# Varying a nanobody against a charged sheet of 3-phosphoglycerate kinase

A surface built from β-strands poses an awkward chemical problem when acidic and basic side chains lie close together. A charge on the binder that suits one neighbour may repel the next, and every polar group that is buried needs a partner to replace the water it loses. The site considered here, on a Pseudomonas protein designated 3-phosphoglycerate kinase, was of this kind, with glutamates and arginines interspersed with a histidine and a few aliphatic residues.

The target sequence, which may represent a single domain, was: MKPVAWLIAALLPLAGGAAASARLELQPQPAGAQVELCFAGEDAPLRYELIVELHGPGGVARTRQAGEARGDGCPVITRLGAAPGSLIEARLSWQRQGQAQPAIERRLQL

The starting nanobody was: QVQLQESGGGLVQPGGSLRLSCAASGFTFSDYGMYWVRQAPEKGLEWVSTITFITGTKYYKDSVKGRFTVSRDNAKNTLYLQMNSLKPEDAAQYYCARTGDGGKGDDYRGQGTQVTVSS

Predicted complex (target, then binder):
């Protein structure tokens, strides 16, 4: 005669869909850099503004790229030509479903 | 309406010091790199110093390195230039300037403040 222990399957918390996240990267390249902005996570309306300033011996160049996106994707992939010693500063301001998210800032010294 | 207003110029002896201020309005100051340029009589516009918008990294024309310090106070929307060990060749009208957006517009600058160095 054996007692049967009924294991009540505990409801393990299943990972829900990941909230949307942003990745801003500056990658050194020959004669410059690549700027990459990607989003990942649940399919949700996103708005973004990416400001990039390049400070080099020839002066300052600035771009502003703004747009809308949903879920996964890389709405900005841009290559910049830059001399050695240049500094690149980039700031992402973004919203997920109309809610402002913490800004993401990156710096690359070439 | 972007507005930049310089102040703090004046007459100083060689070796003296001045602190210039630039009050900014009409834009989000912390989103922009800022810089100083100067113009002596009958000369072209000459870049002096830059401060970047994210890290506040500072650049200087070689002839002013070690004597001038650029800084910014984003809470007060103000750009500064501390000028020490002034030389006669530093005499000029000094302008603060904001970088343009997207490379299509001209940079903005104020009306300037005069720095005079008497020998």
């Amino acid at each position: 005669m054996k007692p049967v222990a009924w294991l009540i399957a505990a409801l393990l918390p299943l990972a829900g869909g990941a909230a949307a996240s942003a990745r801003l990267e500056l990658q050194p390249q020959p004669a410059g850099a690549q700027v990459e902005l990607c989003f990942a996570g649940e399919d949700a309306p996103l708005r973004y503004e990416l400001i990039v300033e390049l400070h080099g011996p020839g002066g300052v160049a600035r771009t502003r790229q703004a747009g809308e996106a949903r879920g996964d994707g890389c709405p900005v992939i841009t290559r910049l030509g830059a001399a050695p010693g240049s500094l690149i500063e980039a700031r992402l301001s973004w919203q997920r479903q109309g809610q402002a998210q913490p800004a993401i800032e990156r710096r690359l010294q070439l | 309406q972007v507005q930049l207003q310089e102040s703090g110029g004046g007459l100083v002896q060689p070796g003296g010091s001045l602190r210039l201020s630039c009050a900014a309005s009409g834009f989000t100051f912390s989103d922009y790199g800022m810089y100083w340029v100067r113009q002596a009589p009958e000369k072209g516009l000459e870049w002096v110093s830059t401060i970047t918008f994210i890290t506040g990294t500072k650049y200087y024309k070689d002839s002013v390195k070690g004597r001038f310090t650029v800084s910014r106070d984003n809470a007060k929307n103000t750009l500064y230039l501390q000028m020490n060990s002034l030389k006669p060749e530093d005499a000029a009208q000094y302008y603060c300037a904001r970088t343009g957006d997207g490379g299509k517009g001209d940079d903005y600058r104020g009306q300037g403040t005069q720095v005079t160095v008497s020998s």

Residues are numbered sequentially along each chain, without an antibody numbering scheme. All structures and binding outcomes described here were computed, and none was measured. Each step made one mutation in the incumbent, the best design up to that point, within one of the nanobody's binding loops (CDR1, CDR2 and CDR3).

## Step 1: F53H

F53H, in CDR2, was predicted to impair binding. The binder's phenylalanine had rested against target I51, E53, E89 and R91, while its backbone formed a hydrogen bond to E89. Glutamate and arginine carry their charges on hydrocarbon stems, which can make a good bed for a nonpolar ring. The smaller, more polar histidine probably suited that bed less well, although the variant gave no reliable structure in which to check this.

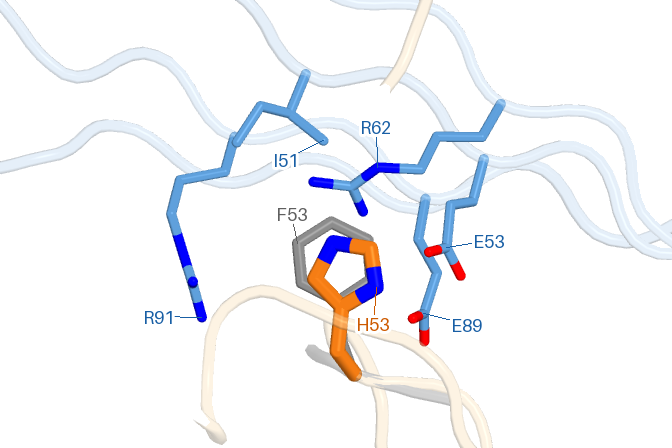
F53H is overlaid on the earlier pose, with the old side chain in gray, the new one in orange and target I51, E53, R62, E89 and R91 in blue. These views use one predicted model apiece and draw its polar contacts as dashes; some don't hold up in repeat predictions, and the text doesn't count them.

## Step 2: T99D

Predicted binding was much weaker with T99D in CDR3. The threonine had lain against target V60 and R62, and the aspartate variant could not be placed with confidence. A nearby arginine might seem to invite an acid, but the carboxylate would probably also have been shielded from water by V60 and brought near target E53.

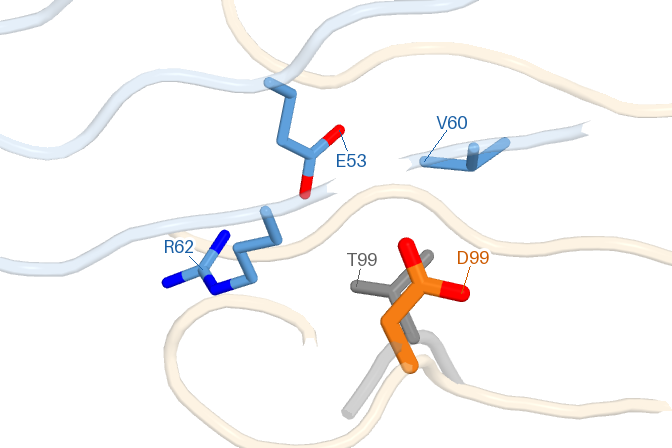
T99D is superimposed on the earlier pose beside target E53, V60 and R62.

## Step 3: G33E

The CDR1 mutation G33E left predicted binding about the same. The glycine had made a backbone hydrogen bond to target E53. With glutamate, the nanobody adopted a different pose, in which the new residue touched target I104, hydrogen-bonded to the backbone of E105 and formed a salt bridge with R106. This other arrangement brought no net gain, and the starting design remained the incumbent.

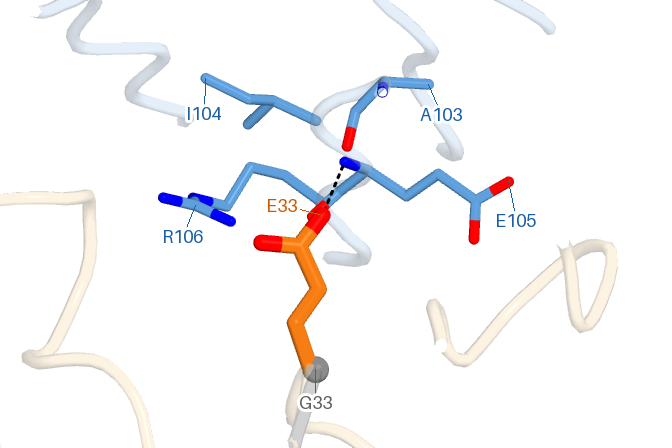
G33E is shown near target A103, I104, E105 and R106, with the old binder laid onto the new pose.

## Step 4: G102S

G102S, in CDR3, came out roughly level in the prediction. The glycine had shared a backbone-to-backbone hydrogen bond with target R62, whereas the serine only grazed that residue. The contacts did not explain why losing the bond cost so little. The mutation was not kept.

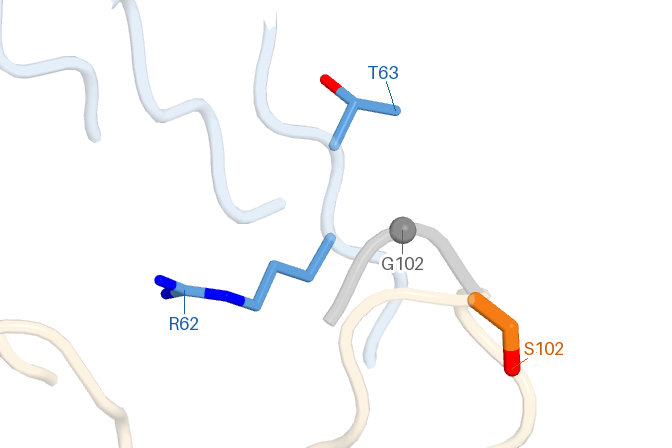
G102S appears beside target R62 and T63.

## Step 5: F53L

F53L gave a far poorer predicted binder. No dependable pose emerged to replace the one in which the phenyl ring lay across target I51, E53, E89 and R91. Leucine is hydrophobic but branched, so the result suggested that the position needed the breadth and flatness of the ring as well as its nonpolar character.

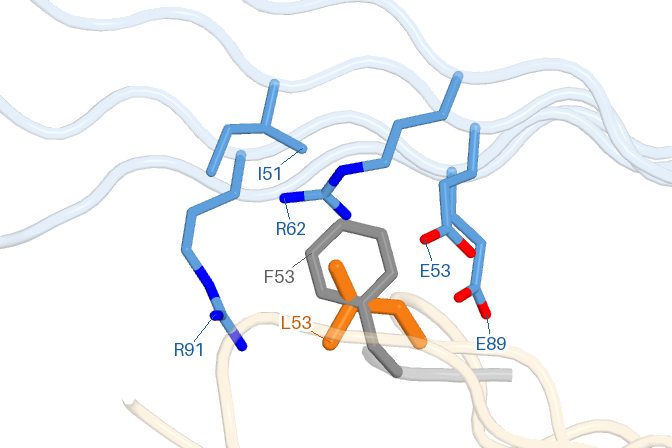
F53L is overlaid on the earlier pose among target I51, E53, R62, E89 and R91.

## Step 6: G102N

G102N was predicted to improve binding greatly. The asparagine preserved the backbone pairing with target R62 and added a hydrogen bond to the backbone of target R64. Next to it, binder D101 gained a packing contact with R64.

An amide side chain can both donate and accept hydrogen bonds, which makes it a natural partner for exposed peptide groups on a strand. It also reaches farther than a serine hydroxyl, a plausible reason why it helped where serine had made no difference. The G102N variant became the incumbent.

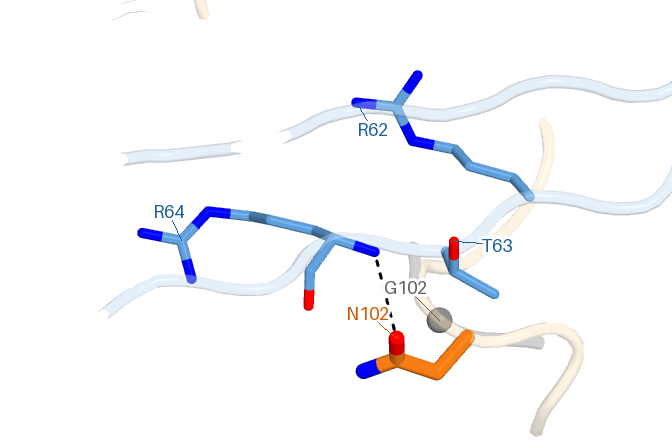
G102N is drawn alongside target R62, T63 and R64.

## Step 7: T55S

With T55S in CDR2, predicted binding was stronger. The threonine had hydrogen-bonded to target E89 through both backbone and side chain, and had pressed against E89 and target R107. Serine retained the bonds to E89 and engaged R107 through a hydrogen bond. Removing the methyl group may have freed the hydroxyl to sit between the acid and the base, where it could donate to one and accept from the other. T55S was carried forward with G102N.

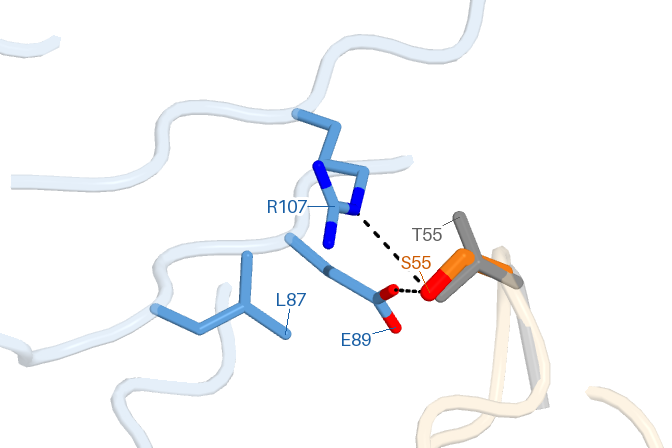
T55S is shown with target L87, E89 and R107.

## Step 8: S55D

S55D came out far behind in the prediction. The serine had linked target E89 and R107, while the aspartate variant had no trustworthy pose. Aspartate could in principle pair with the arginine, but it would put a negative charge beside E89 and could not donate a hydrogen bond to it. That conflict probably outweighed any attraction.

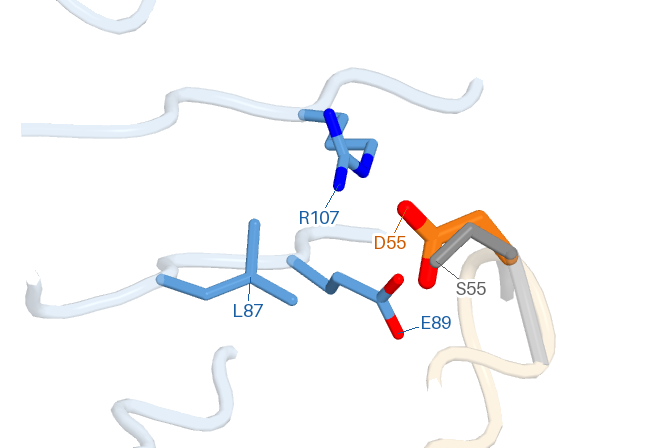
S55D is laid onto the earlier pose next to target L87, E89 and R107.

## Step 9: G56N

The CDR2 mutation G56N produced a better predicted binder. Both glycine and asparagine made only marginal contact with target E89, so the contacts offered no explanation. An effect on loop shape was possible, since asparagine tolerates some turn conformations usually occupied by glycine. The incumbent now carried T55S+G56N+G102N.

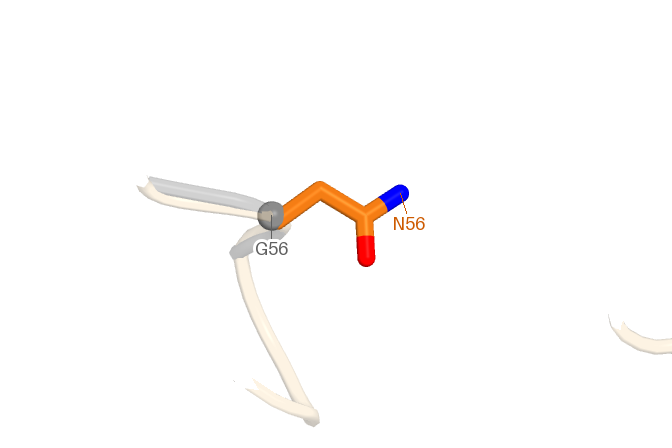
G56N is shown with no target residue close enough to be drawn.

## Step 10: F53W

F53W was predicted to impair binding severely. Tryptophan kept the phenylalanine's contacts with target I51, E53, E89 and R91 and added a hydrogen bond to E53, while binder Y59 settled against target H55 and L87.

In CDR1, however, binder S30 lost its backbone hydrogen bond to target R91, and binder D31 drew away from target I51 and from the like charge of target E49. The larger ring appeared to have shifted the nanobody at the expense of CDR1. A mutation can thus gain contacts locally while the interface as a whole fares worse.

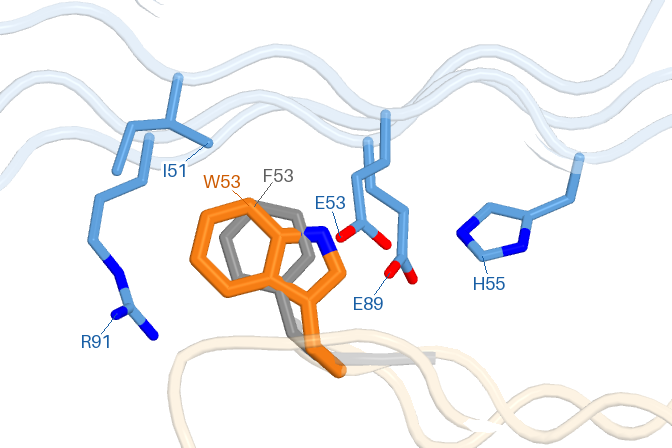
F53W is pictured among target I51, E53, H55, E89 and R91.

## Step 11: S55M

Predicted binding was weaker with S55M. Methionine kept the backbone hydrogen bond to target E89 and lay against target R107, but the serine's side-chain bonds to both were gone. Binder T57 also lost a hydrogen bond that it made to R107 in the incumbent. Nonpolar contact seemed a poor substitute for this small polar network.

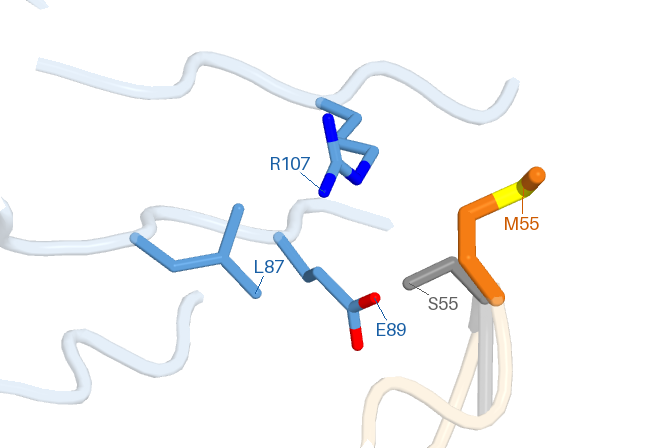
S55M appears with target L87, E89 and R107.

## Step 12: F53Y

The F53Y variant fell far behind the incumbent in the prediction. Tyrosine added only a hydroxyl to the ring that had covered target I51, E53, E89 and R91, yet its binding mode was left uncertain. The hydroxyl may have lacked room or a partner. Together with histidine, leucine and tryptophan, this pointed to a site closely matched to an unsubstituted phenyl ring.

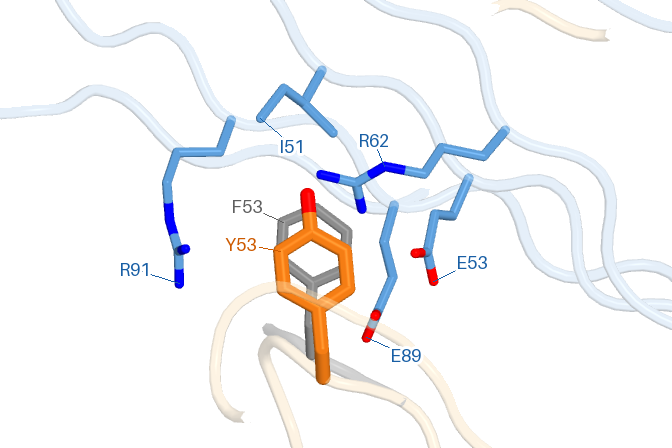
F53Y is drawn with target I51, E53, R62, E89 and R91.

## Step 13: T50Q

T50Q, in CDR2, made a much poorer predicted binder. The threonine had only brushed target H55, and the glutamine variant yielded no convincing pose. So slight a contact could not account for the loss. The longer side chain may have crowded the interface or disturbed the nanobody's own loop.

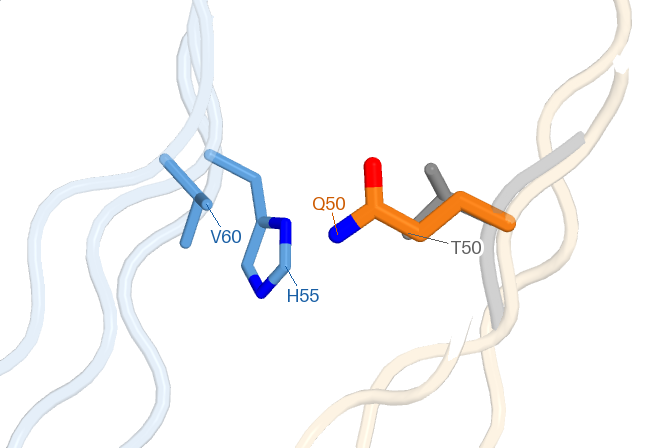
T50Q is superimposed on the earlier pose near target H55 and V60.

## Step 14: S55N

S55N weakened predicted binding sharply. Like methionine, asparagine kept the backbone bond to target E89 and leaned on target R107 without reproducing the serine's side-chain hydrogen bonds. Polarity alone was apparently insufficient. Serine and threonine had fared best here, which suggested a need for a hydroxyl held close to the backbone.

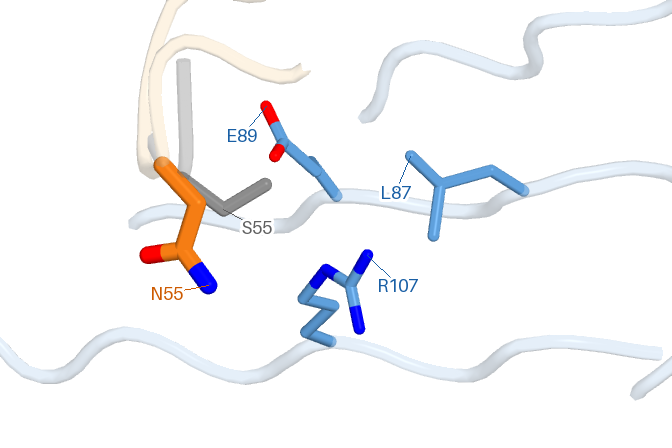
S55N is shown beside target L87, E89 and R107.

## Step 15: T57K

T57K, in CDR2, came out behind in the prediction. Lysine maintained the threonine's contact with target L87 but lost its hydrogen bond to target R107, and binder S55 lost its bond to R107 as well. Replacing a hydrogen-bond acceptor with a positive charge may have pushed the arginine away from both hydroxyl positions.

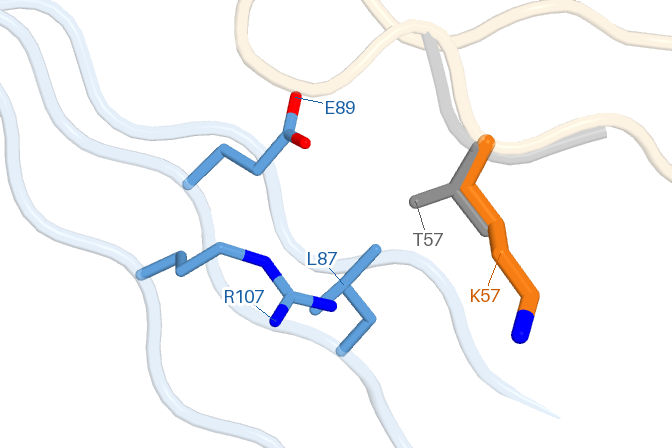
T57K is pictured with target L87, E89 and R107.

## Step 16: Y59H

Predicted binding was far weaker after Y59H in CDR2. The tyrosine had rested on target L87 in the starting design, but in the incumbent it only skimmed target H55 and L87, as did the histidine. The contacts left this large effect unexplained.

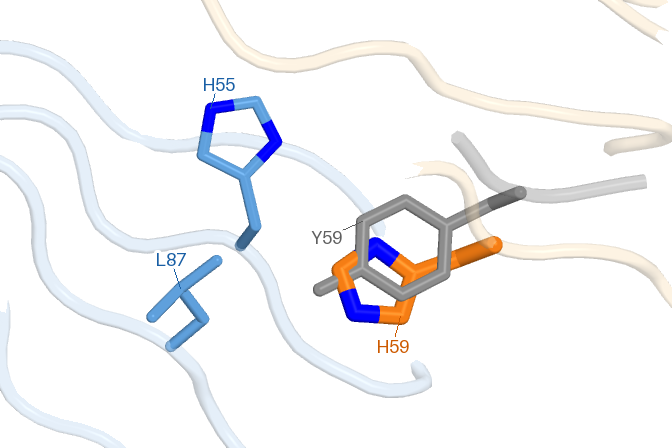
Y59H appears near target H55 and L87.

## Step 17: I54H

The CDR2 mutation I54H was predicted to impair binding greatly. Isoleucine had nestled against target E89, A90, R91 and E105, with its backbone hydrogen-bonded to E89. The histidine variant could not be positioned reliably. A flat, polar ring was probably a poor replacement for an aliphatic group fitted among the stems of charged residues.

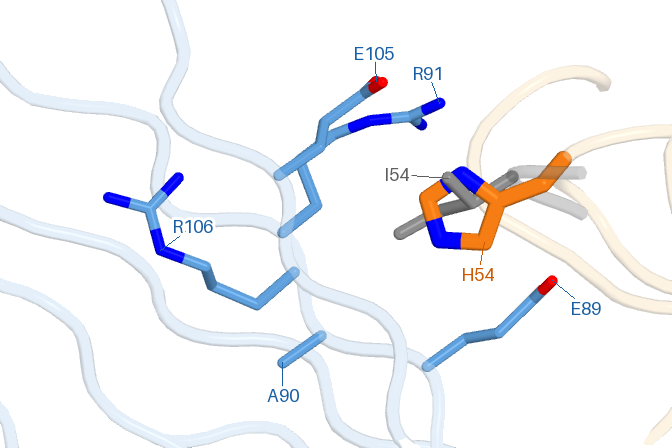
I54H is overlaid on the earlier pose with target E89, A90, R91, E105 and R106.

## Step 18: T52R

T52R, also in CDR2, was a far poorer predicted binder than the incumbent. The threonine had sat against target H55 and hydrogen-bonded to target E89, and no well-defined pose was found with arginine. Although nearby glutamates offered a complementary charge, there was probably too little space for so long a side chain.

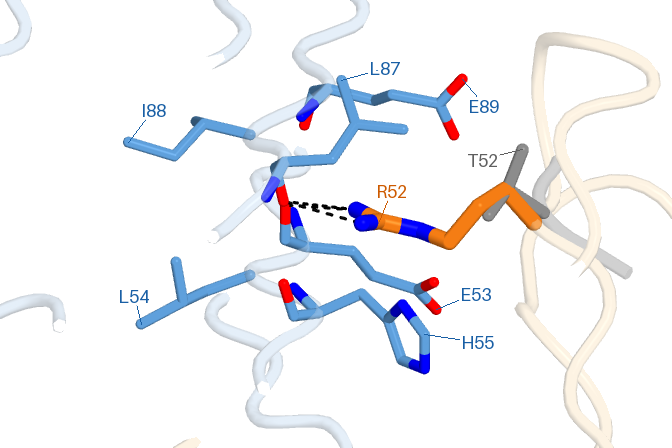
T52R is drawn among target E53, L54, H55, L87, I88 and E89.

## Step 19: G100K

G100K, in CDR3, left predicted binding essentially unchanged. Glycine and lysine each made only glancing contact with target R62, so the added side chain may have pointed toward solvent. The incumbent was retained.

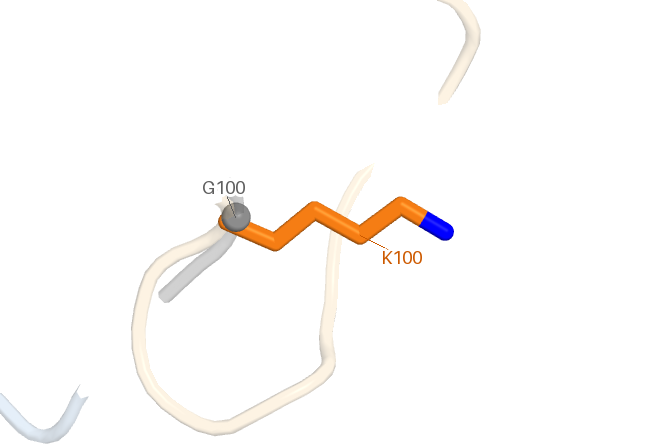
G100K is shown without target residues, none being near enough to draw.

## The design carrying T55S+G56N+G102N

The best design of the series combined T55S+G56N+G102N. Its predicted binding was much stronger than that of the starting nanobody, and its interface was modelled with confidence.

Its sequence was: QVQLQESGGGLVQPGGSLRLSCAASGFTFSDYGMYWVRQAPEKGLEWVSTITFISNTKYYKDSVKGRFTVSRDNAKNTLYLQMNSLKPEDAAQYYCARTGDNGKGDDYRGQGTQVTVSS

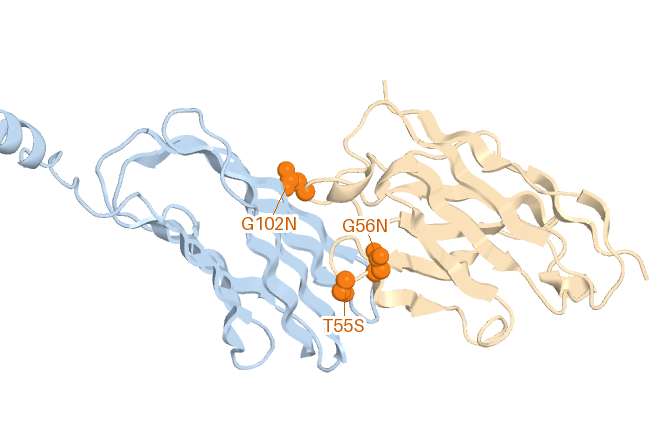
The final complex is shown with the target in pale blue, the binder in pale orange and the side chains that differ from the start as orange spheres.

## What the target asked of a binder

The predictions favored a closely fitted nonpolar pair in CDR2, with binder F53 and I54 covering target I51, A90 and the surrounding charged residues. Around that pair they favored short hydroxyl side chains: binder T52 bonded to target E89, binder T57 to target R107, and binder S55 to both. Asparagine at binder position 56, threonine at 50 and tyrosine at 59 were also preferred, for reasons the contacts did not reveal.

In CDR3, the favored arrangement had binder N102 bonding to the target backbone at R62 and R64, and an uncharged binder T99, which in the final model touched target V60 and hydrogen-bonded to target E53. Binder D101 formed a salt bridge with target R62. CDR1 contributed backbone hydrogen bonds, the ring of binder Y32 against target R62, and a salt bridge from binder D31 to target R91, although neither that tyrosine nor either aspartate was varied.

The changes to avoid, according to the predictions, were altering the ring at binder position 53, putting a polar ring at 54, removing the hydroxyl at 55, and placing long or charged side chains at 50, 52, 57 or 99. Despite the many charges on this target, none of the added charges improved predicted binding, and every gain came from a small, neutral, polar side chain.